The target is a bacterial glycosyl hydrolase, or possibly one domain of it.

Target sequence: MTWREIPWPLKAVPGQAGHLWFVSTQGLYRSTDGGARFTRIDGGVQVDQLDLGAPPPGKAHPALFAIGRKDGVRAIWRSDDEGKSWVRVNDGRHEYGRRFRCLAADMRVYGRVYVGTDGRGIVYGEPS

Starting binder sequence: SWRREAIYQLVYMMDNEKKLLAKYNPKQRKAHKKLKDALLDGSIKTRKQFEKQMAEYEKALAQ

This is the structural model for those sequences.
Amino acid sequence: MTWREIPWPLKAVPGQAGHLWFVSTQGLYRSTDGGARFTRIDGGVQVDQLDLGAPPPGKAHPALFAIGRKDGVRAIWRSDDEGKSWVRVNDGRHEYGRRFRCLAADMRVYGRVYVGTDGRGIVYGEPS
Amino acid sequence: SWRREAIYQLVYMMDNEKKLLAKYNPKQRKAHKKLKDALLDGSIKTRKQFEKQMAEYEKALAQ
């Protein structure tokens, strides 16, 4: 098996040695042992892209932000419980549902995420 | 490190699974599943085990 072009969705968790997340066409996966074992995390969102943001208040783990689909709706989602459940971040304006191209979560301000869209530039959300 | 290589192999296999399996014969599909499962389930604990699993996988693909 030789090298090929792949998008690289692997994320290491700052401050939690051995904790990894990756997104694949078959789902969102997590390791807590440096990649020796991966478990699929199914919190109801079909994740297309993932980024790690500032920890939720009182937590040591990052908030997760995703561009993904839940119940047919493509939106920006946040998980405060390591992917077990997700809340919608974009305030119900469905006009962004298909325009999300990339995201970057703020590692300093909990809940802040920047999203690149088609032809619009960058928009962002904050915790509600 | 060999662990990083194992992770890269797993991601490649999972992201390309449908495409790869479409062109594999039954023996190659079995080898693909065996390696994928081993890379996911924590059974590969050493460099030597990883190298052995990779060699068996590559041998099956060469047929």
């Amino acid at each position: 098996m030789t090298w090929r072009e792949i998008p690289w969705p692997l994320k290491a968790v700052p401050g939690q040695a051995g904790h990894l997340w990756f997104v694949s066409t078959q789902g969102l996966y997590r390791s807590t042992d440096g990649g020796a074992r991966f478990t699929r995390i199914d919190g109801g969102v079909q994740v297309d892209q993932l980024d790690l943001g500032a920890p939720p208040p009182g937590k040591a783990h990052p908030a997760l932000f995703a561009i993904g689909r839940k119940d047919g709706v493509r939106a920006i989602w946040r998980s405060d419980d390591e992917g077990k459940s997700w809340v919608r971040v974009n305030d119900g304006r469905h006009e962004y549902g298909r325009r999300f191209r990339c995201l970057a979560a703020d590692m300093r301000v909990y809940g802040r995420v920047y999203v690149g869209t088609d032809g619009r530039g960058i928009v962002y959300g904050e915790p509600s | 490190s060999w662990r990083r290589e194992a992770i890269y192999q797993l991601v490649y296999m999972m992201d390309n699974e449908k495409k790869l399996l479409a062109k594999y014969n039954p023996k190659q599909r079995k080898a693909h599943k065996k390696l994928k499962d081993a890379l996911l389930d924590g059974s590969i604990k050493t460099r030597k085990q990883f190298e052995k699993q990779m060699a068996e996988y590559e041998k099956a693909l060469a047929q």

Every structure and binding outcome here comes from computation rather than experiment.

## Candidate 1: position 14

The replacement is M to K at position 14, and the variant is predicted to lose affinity. In the parent, the best design so far, M14 on the first helix rests against target F22, Q26 and Y29, while its backbone hydrogen-bonds to target T25 and Q26. The variant cannot be placed reliably, probably because a charge suits this aromatic patch poorly.

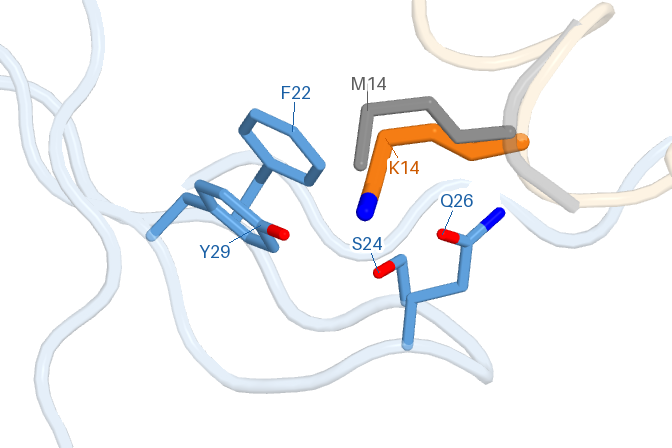
M to K at position 14, overlaid on the parent's pose near target F22, Q26 and Y29, with the old side chain gray, the new orange and target residues blue. Here and below, any dashes link polar atoms that lie close in one sampled model; the text follows the consensus of the predictions, so the two can differ.

## Candidate 2: position 17

The mutant with E to S at position 17 is predicted to be strongly affinity-reducing. The parent's E17 hydrogen-bonds to target Q26. Serine is probably too short to reach, and no dependable binding mode emerges.

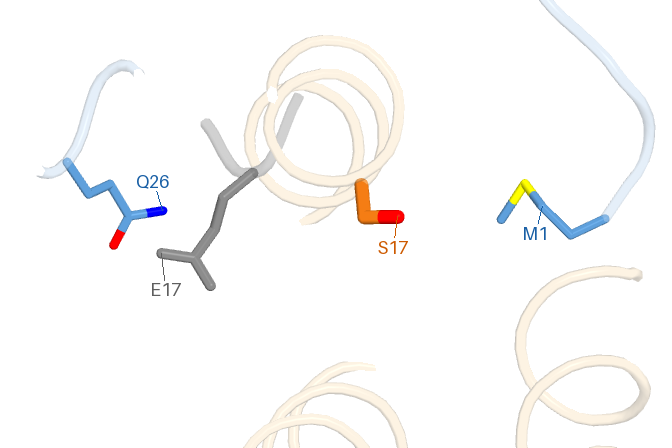
E to S at position 17, overlaid on the parent's pose near target M1 and Q26.

## Candidate 3: positions 12 and 53

Y to F at position 12 and Q to L at position 53 together give a predicted gain in affinity. Binder Y12 only grazes target I6, and neither new residue holds a steady contact, although binder Y8 now meets target W3. The contacts do not single out either replacement. This candidate becomes the parent.

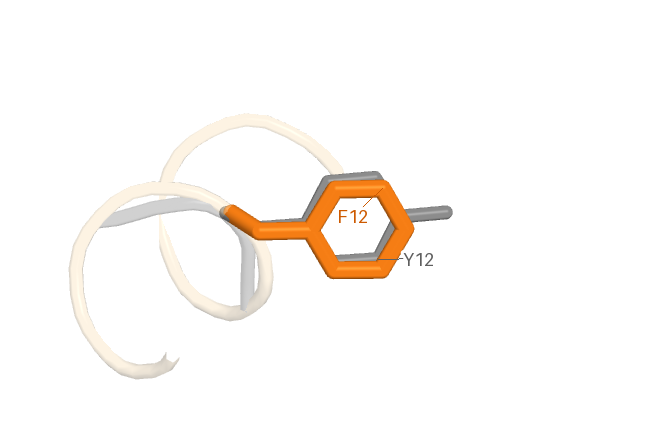
Y to F at position 12, with the old binder overlaid on the new pose and no target residue close enough to draw.

## Candidate 4: positions 4 and 40

The variant with R to Y at position 4 and L to W at position 40 is expected to lose much affinity. In the parent, R4 brushes target W3, while L40 on the second helix lies against target Y29 and forms a backbone-to-backbone hydrogen bond with target F38. The variant's placement is uncertain. Tryptophan may crowd that bond, but either replacement could be responsible.

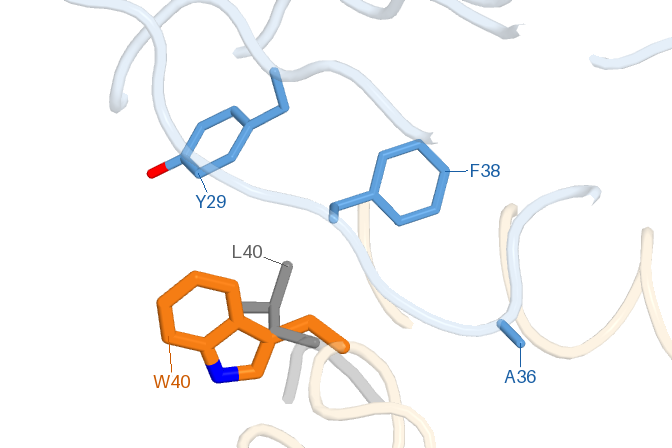
L to W at position 40, near target Y29, A36 and F38.

## Candidate 5: position 40

A to-be-compared single replacement, L to A at position 40, is predicted to be strongly affinity-reducing. Alanine can still offer a backbone hydrogen bond to target F38, yet no reliable complex forms in the model. Leucine's side chain against target Y29 therefore seems to matter in its own right.

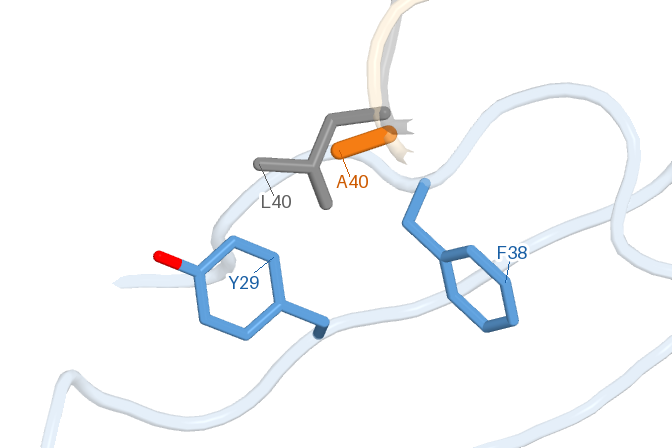
L to A at position 40, near target Y29 and F38.

## Candidate 6: position 40

L to I at position 40 gives a large predicted loss in affinity, again without a trustworthy pose. Isoleucine matches leucine in size and hydrophobicity but branches closer to the backbone. Fitting beside target Y29 and F38 apparently takes a particular shape.

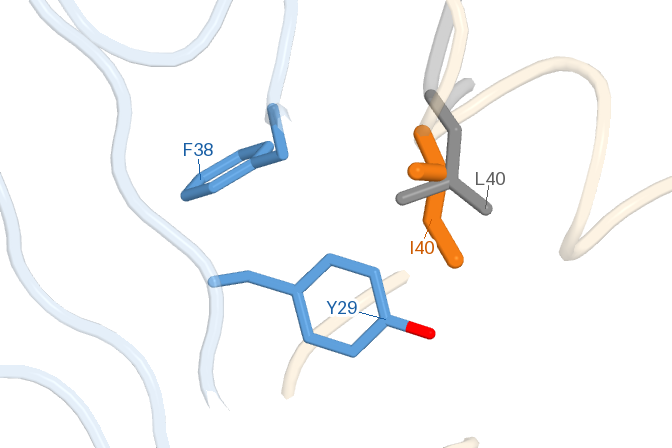
L to I at position 40, near target Y29 and F38.

## Candidate 7: position 9

The variant with Q to M at position 9 is predicted to gain affinity. Q9 has no lasting target contact, whereas M9 settles against target W3, whose broad ring plausibly suits a flexible, nonpolar chain. Binder I7 and F12 also pick up target F38 and I6, respectively, while binder Y8 leaves target P7. This is the new parent.

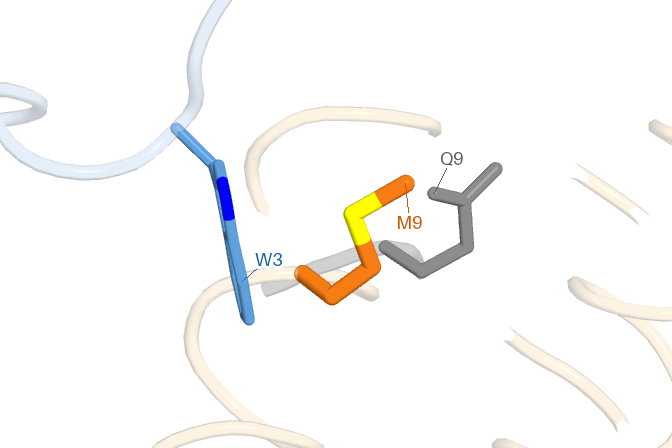
Q to M at position 9, near target W3.

## Candidate 8: position 12

The mutant with F back to Y at position 12 is predicted to be roughly affinity-neutral. The parent's F12 lies against target W3 and I6, but tyrosine keeps neither contact steadily. Binder I7 also loses target F38, and binder D15 its packing against target S24. Some modelled contacts thus appear dispensable. The parent stays, with F12.

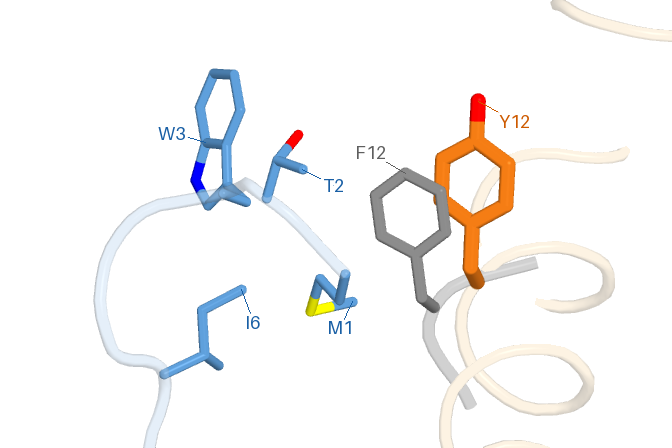
F to Y at position 12, near target W3 and I6.

## Candidate 9: position 42

G to L at position 42 gives a large predicted loss in affinity. The parent's G42 sits in a loop, hydrogen-bonding backbone to backbone with target A36. Glycine allows close approaches and unusual backbone angles, so leucine may clash or distort the loop, which would explain why the variant has no convincing pose.

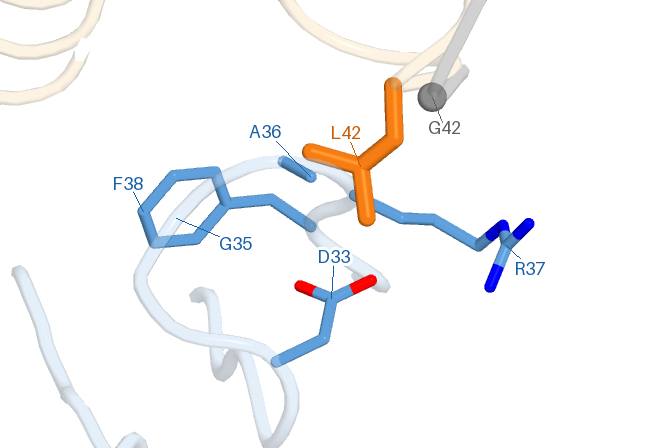
G to L at position 42, overlaid on the parent's pose near target G35, A36 and R37.

## Candidate 10: position 9

The variant with M to N at position 9 is expected to lose much affinity, and its placement is unreliable. Short, polar asparagine probably cannot cover target W3 as methionine does. It also favors helices less than methionine or the original glutamine, which may add to the cost.

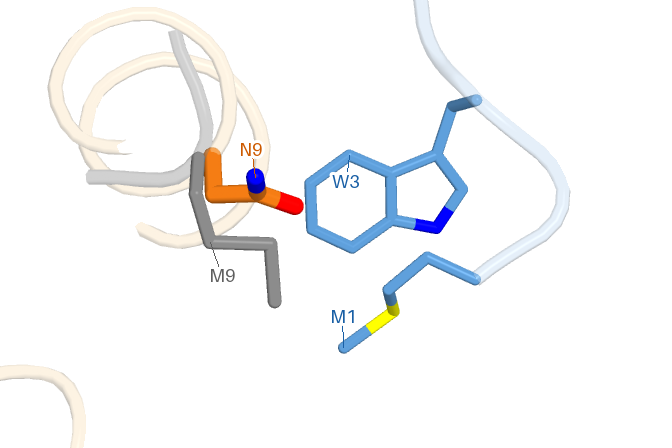
M to N at position 9, near target M1 and W3.

## Candidate 11: position 41

The mutant with D to E at position 41 is predicted to be affinity-reducing. Both acidic residues, at the end of the second helix, only skim target A36 and R37. The contacts leave this result unexplained.

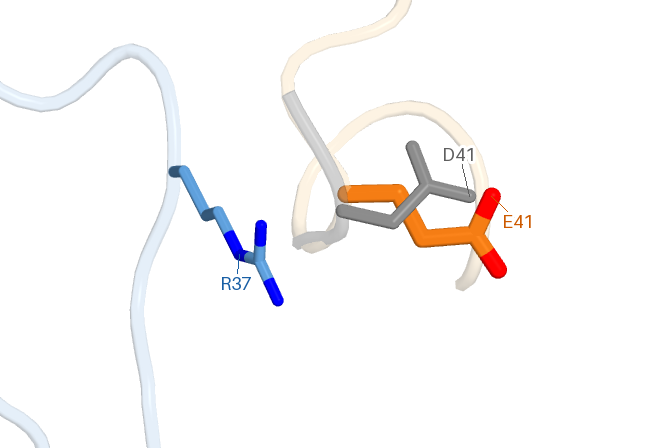
D to E at position 41, near target R37.

## Candidate 12: position 54

M to W at position 54 gives a predicted loss in affinity. From the third helix, M54 packs against target W3, which the stiffer tryptophan hardly reaches despite its size. Binder Y8 gains a hydrogen bond to the backbone of target I6, but binder I7 and D15 lose packing against target F38 and S24, respectively. Flexibility may serve better than bulk here.

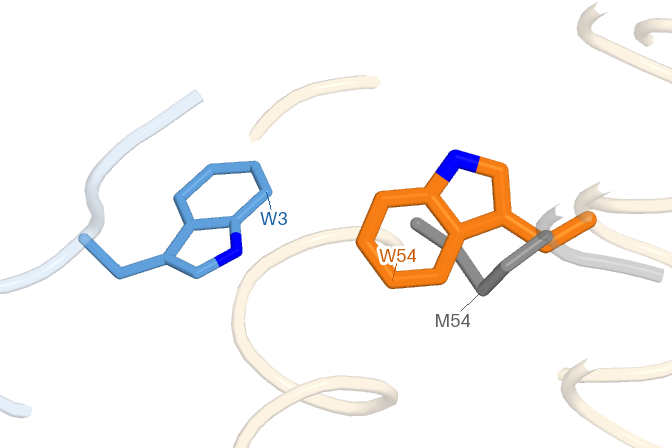
M to W at position 54, near target W3.

## Candidate 13: positions 4 and 7

The variant with R to P at position 4 and I to A at position 7 is predicted to lose affinity. Binder P4 keeps the contact R4 makes with target W8. Binder I7 reaches target L10, G35 and F38, while alanine retains only L10. Either reduced packing or proline's strain on the helix could account for the result.

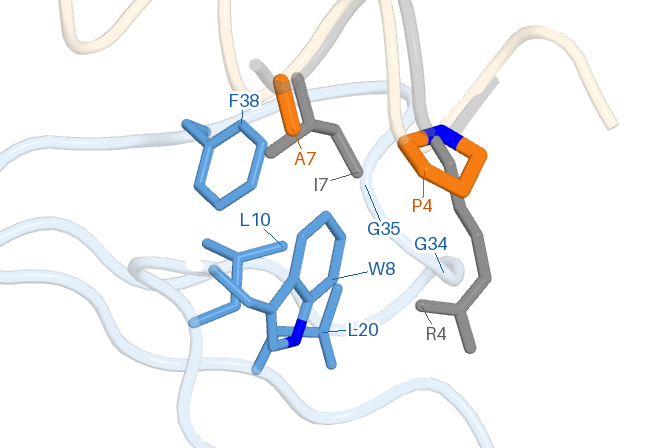
R to P at position 4 and I to A at position 7, near target W8, L10, G35 and F38.

## Candidate 14: position 10

The mutant with L to K at position 10 is predicted to be strongly affinity-reducing. The parent's L10 nestles against target F22 and F38, and the lysine variant finds no dependable pose. As at binder position 14, the likely cost is burying a charge against aromatic rings.

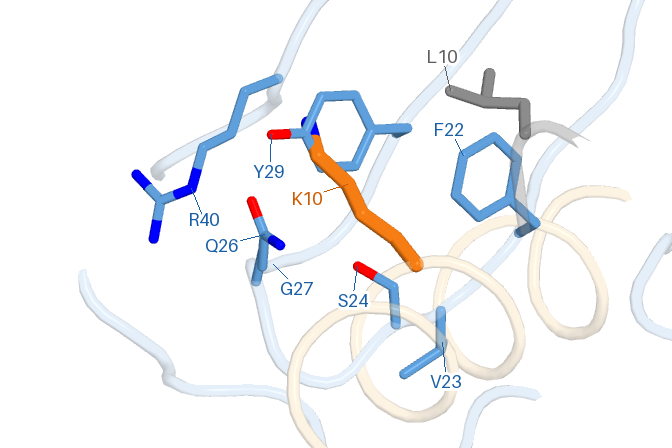
L to K at position 10, overlaid on the parent's pose near target F22, S24 and Y29.

## Candidate 15: position 15

D to Q at position 15 gives a predicted gain in affinity. Binder D15 touches target S24 and hydrogen-bonds to the backbone of target T25. Glutamine keeps both, and adds packing against target P9 and a hydrogen bond to the backbone of target V23. Its longer reach and its amide, which both donates and accepts hydrogen bonds, probably suit this exposed backbone.

Binder V11, M14 and E17 gain packing against target L10, S24 and Q26, respectively. Meanwhile, binder I7 loses target L10 and F38, and binder Y8 loses target P9. This candidate becomes the parent.

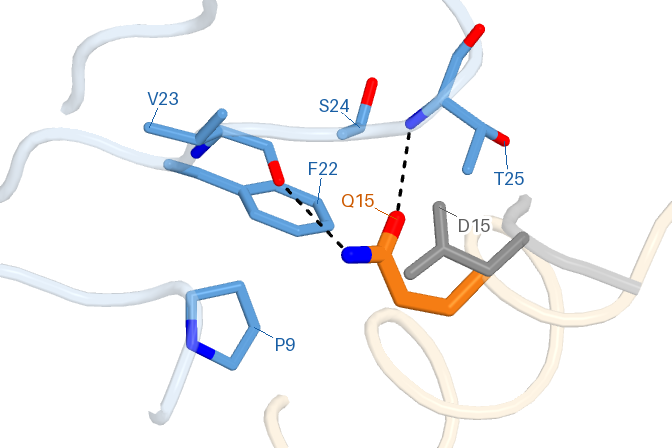
D to Q at position 15, near target P9, V23, S24 and T25.

## Candidate 16: positions 7 and 15

The variant with I to P at position 7 and Q to N at position 15 is expected to lose much affinity. The shorter N15 keeps target S24 and T25 but gives up P9 and V23. Binder P7 adds target L10 and F38 to isoleucine's contact with G35, yet proline tends to disrupt helices. Binder R3, E17 and L40 also lose packing against target A36, Q26 and F38, respectively. The effects of the two replacements cannot be separated.

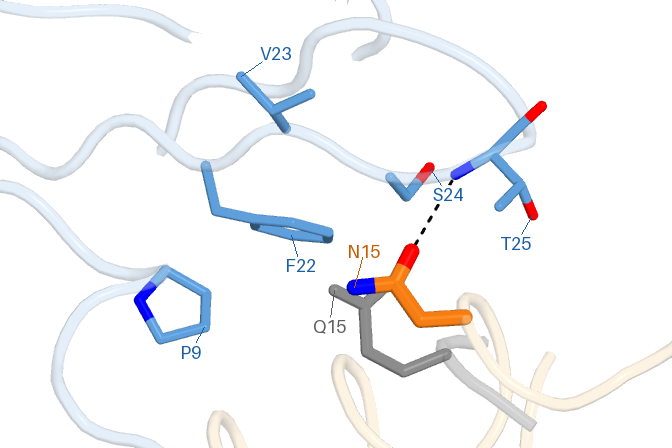
Q to N at position 15, near target P9, V23, S24 and T25.

## The final design

Candidate 15 is the best overall, with a confidently modelled interface and much better predicted binding than the start. It carries Q to M at position 9, Y to F at 12, D to Q at 15 and Q to L at 53.

Final binder sequence: SWRREAIYMLVFMMQNEKKLLAKYNPKQRKAHKKLKDALLDGSIKTRKQFEKLMAEYEKALAQ

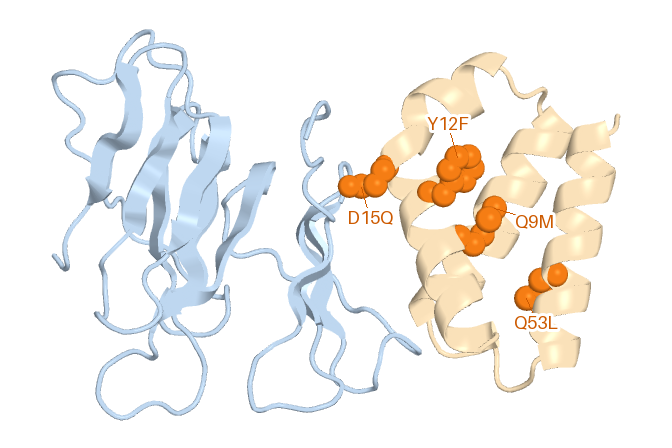
The final complex, with the target pale blue, the binder pale orange and side chains that differ from the start as orange spheres.

The predictions favor a nonpolar core, with binder L10, V11, M14 and L40 covering target F22, Y29 and F38. Around it they favor polar residues with reach: binder Q15 for the backbone of target V23 and T25, and binder E17 for target Q26. Glycine suits position 42, beside target A36, and aspartate is preferred to glutamate at 41. Methionine is favored at 9 and 54, although their contacts with target W3 are not steady features of the final model.

The predictions disfavor lysine at 10 or 14, serine at 17, asparagine at 9, leucine at 42, tryptophan at 54, and every tested substitute for L40. Proline in the first helix also looks risky, though it appears only alongside other replacements.